A helical minibinder against a DUF3630 family protein

An aspartate sits on a strand of the target, a DUF3630 family protein from Pseudomonadota, presenting its negative charge close to a tyrosine ring. The 66-residue binder lays its first helix across this strand surface, with further contacts from its leading loop and second helix.

Target sequence: MEPYSFDKRVENLIKSYFADNKNVSYNIDAENINIHLIEVNNVDCASLDVQKIDGYFKIYFWDGYSQSEVIEVNSEKDAAKTIKRFLKKLVKILNR

Starting binder: QRPPLSPKDRAWKIAWLERHIARAELKIEILKARGGSRDDRKRIRASQRRLRGLRAALAEVEAEAQ

Co-folded model of the target and the binder:
């Protein structure tokens, strides 16, 4: 059994909240994690974007409506915790 | 204390910012074309705040390359 990487942990979180929902799109690669909702009649949909930078993570959240946050964290543990918090917000936005 | 972004990371950030600026600009134009309800005006103001923040971030990233 191989150990879970950070990317696999994040992908598992995304799948646990959204499964195969057609209104959620995401991409994970070596440099970035990008998640966005697909909303009818909103060209600037809610999104969660993570840039993996040497020594830290920069996390961008946009609620698609009025609120945004930018957070820097210095560890994978804190990044995963912050990502989970924002994924919960995306679930609320998706189900409104 | 943070080192400058690598050329690769900076290029990604610029591209990301430009995409989100374009989305915010388009949303503002769509809302303005809809005739100006109170809710539309509130959303325009929120998108304008977002656009100003994105533009400031882009200017900062571009200035760091100097």

All structures and effects on binding here are computational predictions, not measurements. Each candidate is made from the running best, initially the starting binder. Target residues are labelled as such, and all others belong to the binder.

1. Alanine in place of Arg2 is predicted to weaken binding. In the leading loop, arginine rests against target Tyr56 and forms a salt bridge with target Glu72. Alanine keeps the tyrosine contact, joined by Pro3, so the missing charge pair is the likely cost. Arg2 stays.

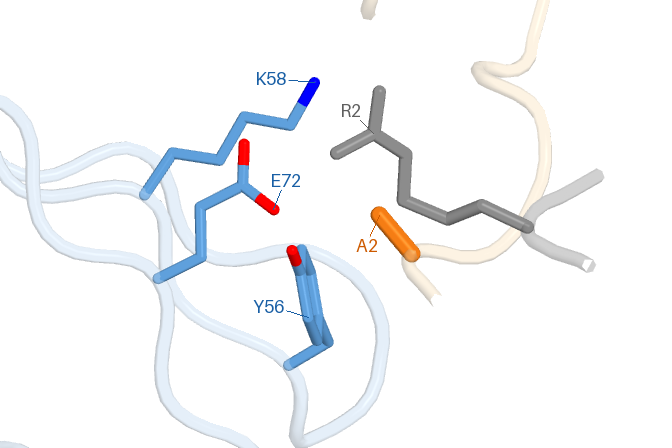
Alanine (orange) in place of Arg2 (gray), with target Tyr56, Lys58 and Glu72 in blue. Throughout, dashed lines are the polar contacts of just the one model drawn; the text goes by what most predictions agree on, which may be fewer bonds.

2. With glutamine in place of both Asp9 and Arg23, and asparagine in place of Arg50, the binder is expected to bind far less tightly. Beforehand, Asp9 makes a backbone hydrogen bond with target Gln51, and both arginines meet target Asp44, Arg50 through a salt bridge. The candidate has no reliable placement. Removing positive charge around that aspartate may contribute, but no mutation is isolated.

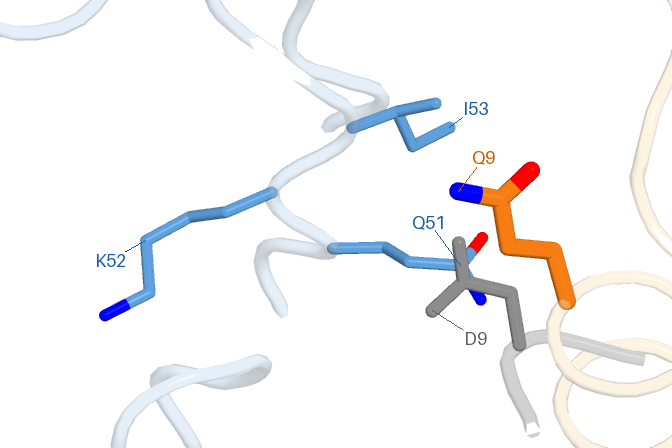
Glutamine in place of Asp9, with target Gln51, Lys52 and Ile53.

3. Introducing valine in place of Leu26 lowers predicted binding. Both side chains reach from the first helix to target Val43, and the candidate even adds contacts elsewhere, so contacts do not explain the drop. Valine's poorer fit to helical backbones is one possibility.

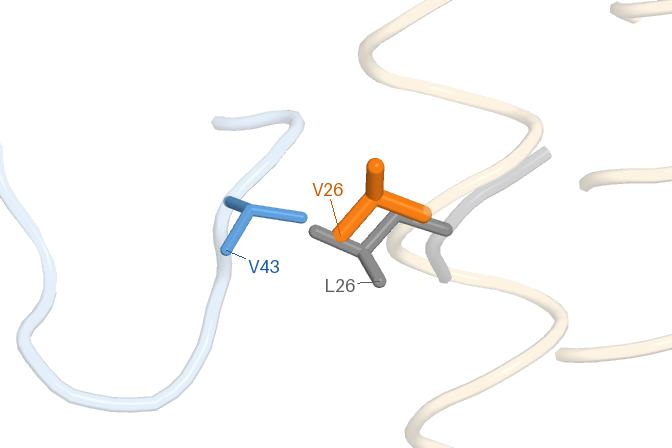
Valine in place of Leu26, with target Val43.

4. Histidine in place of Ala24, with asparagine in place of both Ile30 and Ala46, greatly weakens modelled binding. The originals respectively graze target Asp44, cover target Val43 and sit against target Ser66. Polar replacements may suit these spots poorly, but without a dependable bound structure the cause remains open.

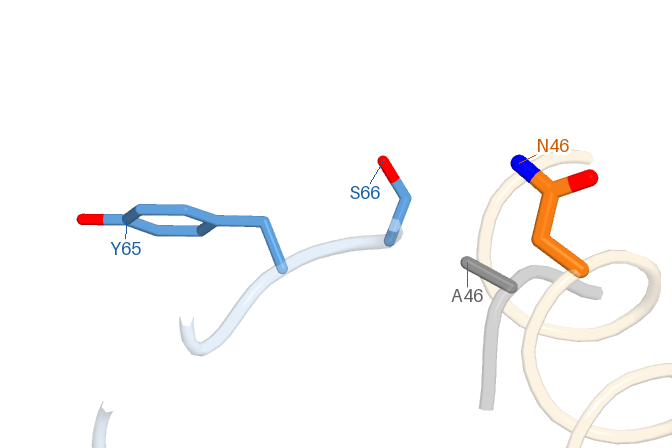
Asparagine in place of Ala46, with target Tyr65 and Ser66.

5. With glutamate in place of Lys32 and alanine in place of Arg45, the binder is predicted to bind about as tightly as the running best. Neither helical position holds a steady target contact before or after, which probably explains the tolerance. Neither mutation is kept.

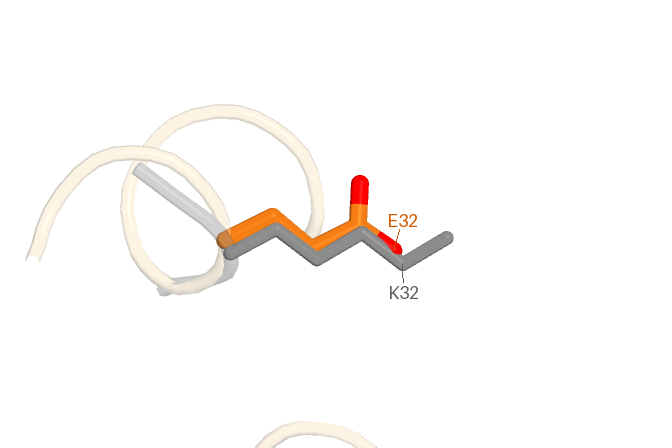
Glutamate in place of Lys32, with no target residue near enough to draw.

6. Introducing asparagine in place of Trp12 is expected to lower binding. On the first helix, the broad indole ring lies against target Asn32 and Gln51. A small amide probably cannot cover the same surface, though the candidate's placement is too uncertain to confirm this.

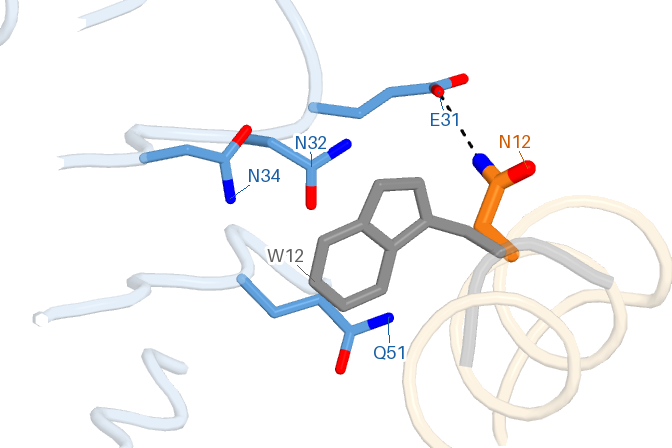
Asparagine in place of Trp12, with target Glu31, Asn32, Asn34 and Gln51.

7. Aspartate in place of Histidine20's imidazole-bearing residue weakens computed binding. His20, midway along the first helix, only brushes target Ser47 and Asp49. The mutation brings a negative charge close to that target aspartate, suggesting repulsion.

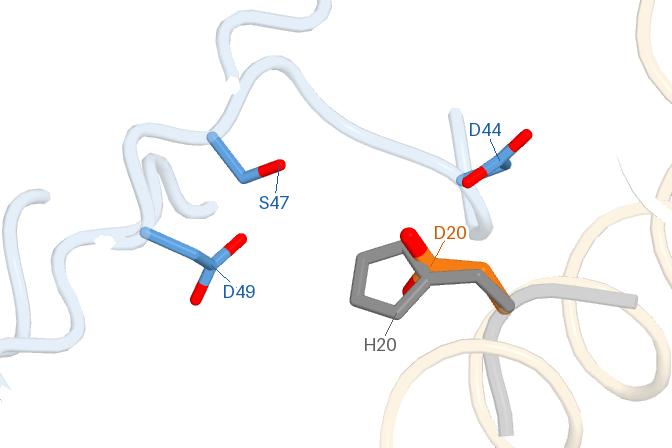
Aspartate in place of His20, with target Asp44, Ser47 and Asp49.

8. With asparagine in place of Ser6, the binder is predicted to bind less tightly. This loop serine has no lasting target contact and the candidate's position is unresolved, so contacts offer no explanation. Serine often caps the start of a helix and might do so here.

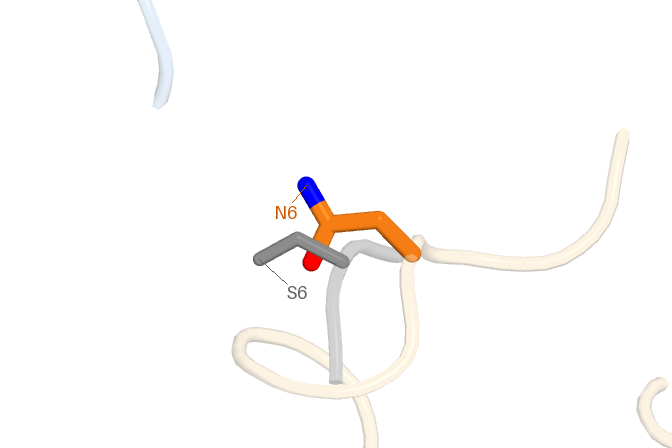
Asparagine in place of Ser6, with no target residue within drawing range.

9. Introducing lysine in place of Arg2, phenylalanine in place of Leu5 and leucine in place of Ile30 lowers modelled binding. The originals touch target Tyr56 and Glu72, target Ile53, and target Val43, respectively. Each mutation preserves chemical class, so shape may matter, but no trustworthy complex shows where. The starting binder remains the running best.

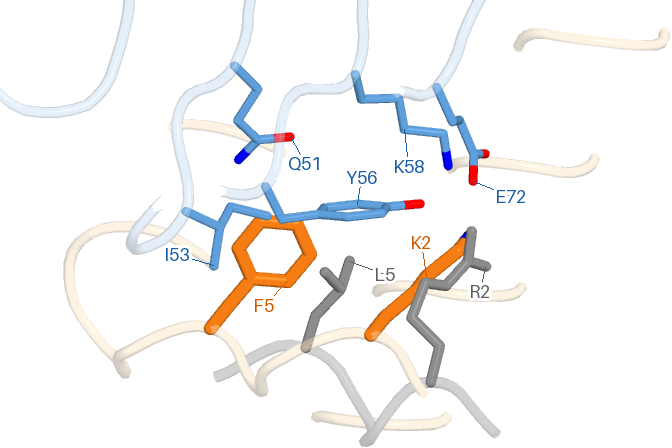
Lysine in place of Arg2 and phenylalanine in place of Leu5, with target Ile53, Tyr56 and Glu72.

10. Histidine in place of Trp16 greatly improves predicted binding. On the first helix, tryptophan lies against target Asp49 and Tyr60 and hydrogen bonds to the aspartate. Histidine keeps both neighbours without that bond, while Trp12 gains contact with target Tyr60. The smaller ring plausibly lets the helix settle better on the strands. This candidate becomes the running best.

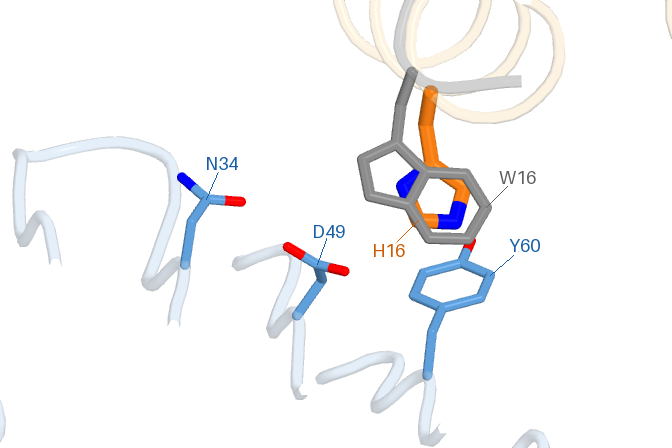
Histidine in place of Trp16, with target Asn34, Asp49 and Tyr60.

11. With leucine in place of Arg2 and tyrosine in place of both Trp12 and Leu26, the binder is expected to bind far less tightly. Leucine cannot reproduce arginine's polar links to target Glu72 and Asn74. Trp12 now spans target Asn32, Asp49, Gln51 and Tyr60, and Leu26 meets target Val43. Any of these could suffer, and no reliable structure distinguishes them.

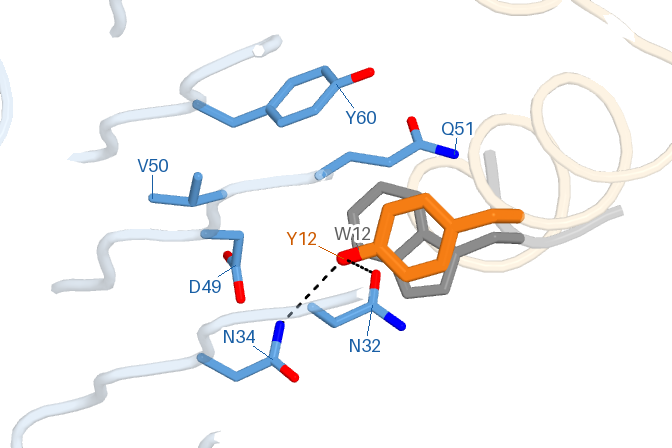
Tyrosine in place of Trp12, with target Asn32, Asp49, Gln51 and Tyr60.

12. Introducing histidine in place of Arg2 and glutamine in place of Ile30 leaves predicted binding roughly intact. Histidine stays against target Tyr56, trades the salt bridge with target Glu72 for a hydrogen bond, and loses the link to target Asn74. Glutamine still touches target Val43. These seem adequate substitutes, but the running best is unchanged.

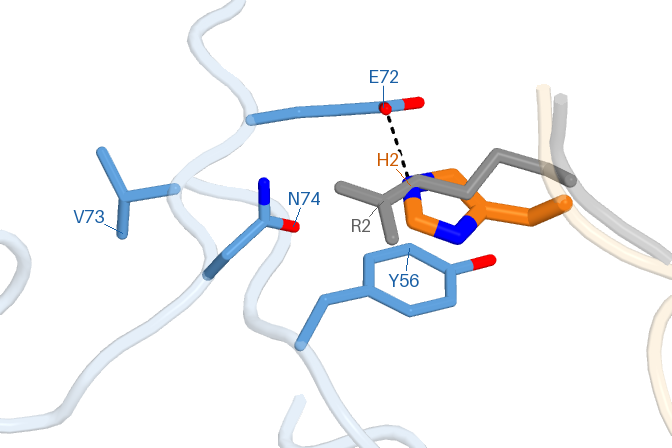
Histidine in place of Arg2, with target Tyr56, Glu72 and Asn74.

13. Serine in place of Ala24, phenylalanine in place of Leu26 and tyrosine in place of Arg50 sharply weaken computed binding. From the second helix, Arg50 pairs with target Asp44 and leans on target Trp62. Tyrosine cannot supply that charge, although the other mutations, beside target Asp44 and Val43, may also matter. How the candidate sits is uncertain.

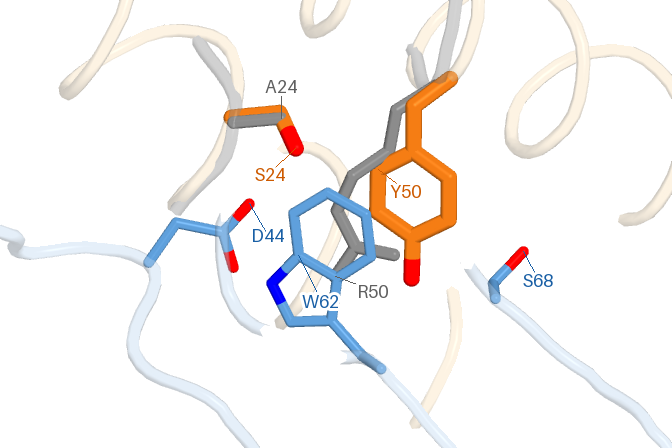
Tyrosine in place of Arg50 and serine in place of Ala24, overlaid on the earlier design's pose, with target Asp44, Trp62 and Ser68.

14. With histidine in place of Arg2 and glutamine in place of Lys13, the binder is predicted to bind more tightly. Lys13, on the first helix, holds a positive charge near target Lys58, whereas neutral glutamine touches and hydrogen bonds to target Gln51. His2 again meets target Tyr56 and Glu72, and Leu5 regains target Ile53. Relief of repulsion is a plausible reason, though Gln13 is never tested alone. Both mutations carry forward.

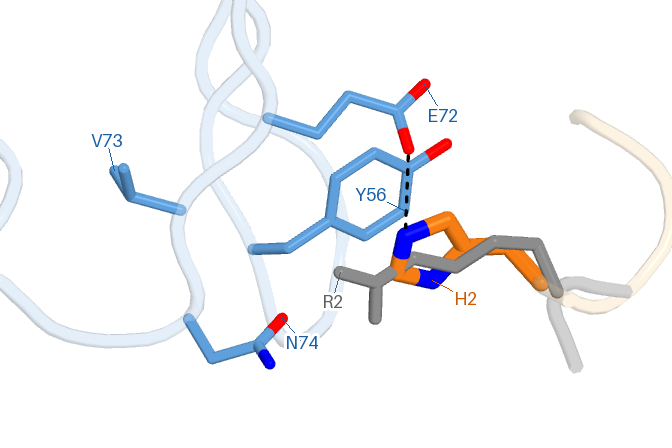
Histidine in place of Arg2, with target Tyr56, Glu72 and Asn74.

15. Introducing arginine in place of Lys27 and lysine in place of Arg49 leaves modelled binding about the same. Arg27 keeps the hydrogen bond to target Asn42 and contact with target Asp44, and leans on the asparagine while giving up target Val43 and the target Gly64 backbone. Position 49 loses only a glancing touch on target Ser66. The exchanges appear to balance, and neither mutation is kept.

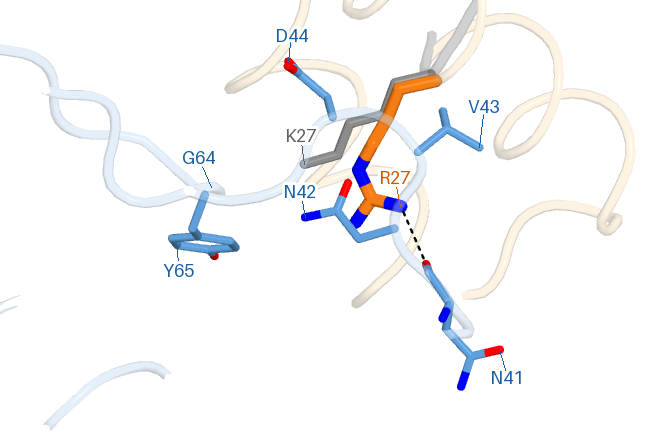
Arginine in place of Lys27, with target Asn42, Val43, Asp44 and Gly64.

16. Phenylalanine in place of Trp12, with glycine in place of Lys42, is predicted to weaken binding. The smaller ring retains target Asn32 and Gln51 but no longer reaches target Tyr60. Glycine drops a faint contact with target Tyr65 and may loosen the second helix, so either mutation could be responsible.

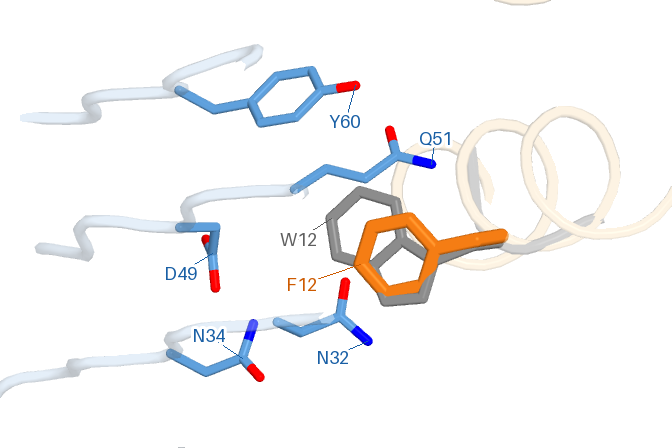
Phenylalanine in place of Trp12, with target Asn32, Gln51 and Tyr60.

17. With alanine in place of Leu17, arginine in place of Lys27 and glutamine in place of Ile30, the binder is expected to bind more tightly. Arg27 swaps a hydrogen bond to the backbone of target Gly64 for one to that of target Asn41. Gln30 keeps isoleucine's contact with target Val43 and adds bonds to the target backbone at Asn41 and Val43. Position 17 has no steady contact either way. His16 gains a hydrogen bond to target Asp49, while Leu26 leaves target Val43. The new bonds may explain the gain, but Arg27 and Gln30 each appear in earlier neutral candidates, so credit goes to the combination. All three carry forward.

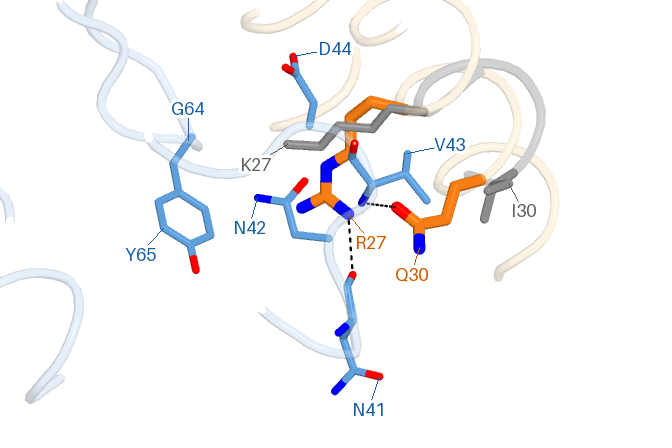
Arginine in place of Lys27 and glutamine in place of Ile30, with target Asn41, Asn42, Val43 and Asp44.

18. Introducing tyrosine in place of both Trp12 and Gln13, and methionine in place of Arg50, greatly lowers predicted binding. The mutations remove the indole on target Tyr60, the amide bonded to target Gln51 and the charge paired with target Asp44. No credible complex emerges, and their separate costs are unknown.

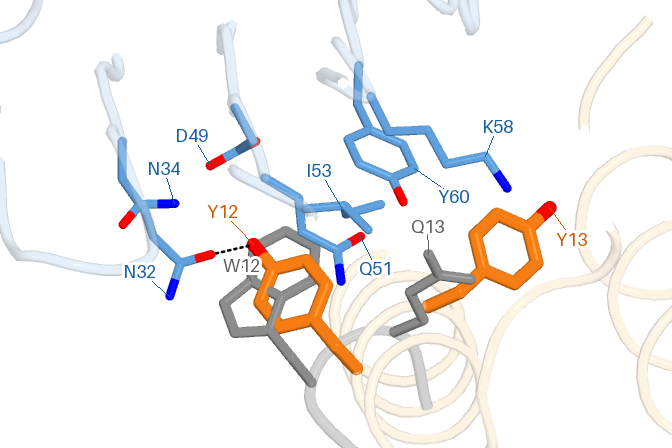
Tyrosine in place of Trp12 and Gln13, with target Asn32, Gln51, Lys58 and Tyr60.

The overall best is candidate 17, predicted to bind far better than the start. It carries His2, Gln13, His16, Ala17, Arg27 and Gln30, and its interface is modelled with confidence.

Final binder: QHPPLSPKDRAWQIAHAERHIARAELRIEQLKARGGSRDDRKRIRASQRRLRGLRAALAEVEAEAQ

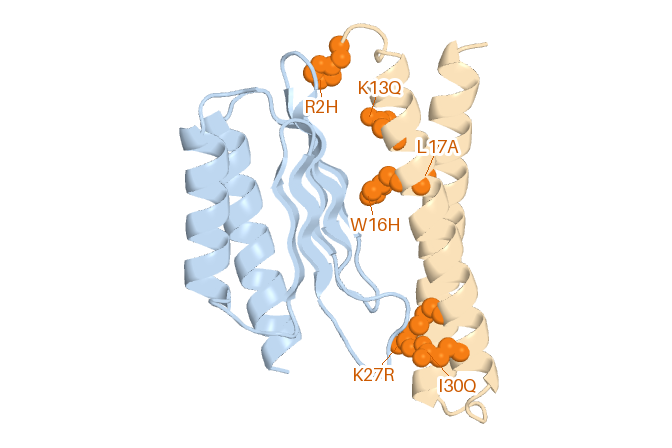
The final complex, with the target pale blue, the binder pale orange and side chains that differ from the start as orange spheres.

Over the target's strands, the predictions favor tryptophan at position 12 and the smaller histidine at 16, sharing target Tyr60. Neutral Gln13 bonds to target Gln51, and His16 and His20 both bond to target Asp49. Along the target loop from Asn41 to Asp44, they favor hydrogen bond donors, Arg27 and Gln30, in combination with Ala17, while Arg23 and Arg50 keep positive charge beside target Asp44. Position 2 does best with a polar partner for target Glu72 that also lies against target Tyr56.

The predictions disfavor alanine at 2, asparagine at 6 or 12, negative charge at 20 and valine at 26. Evidence from combined mutations also argues, less firmly, against lysine at 13, smaller aromatic rings at 12 and loss of the charge at 50.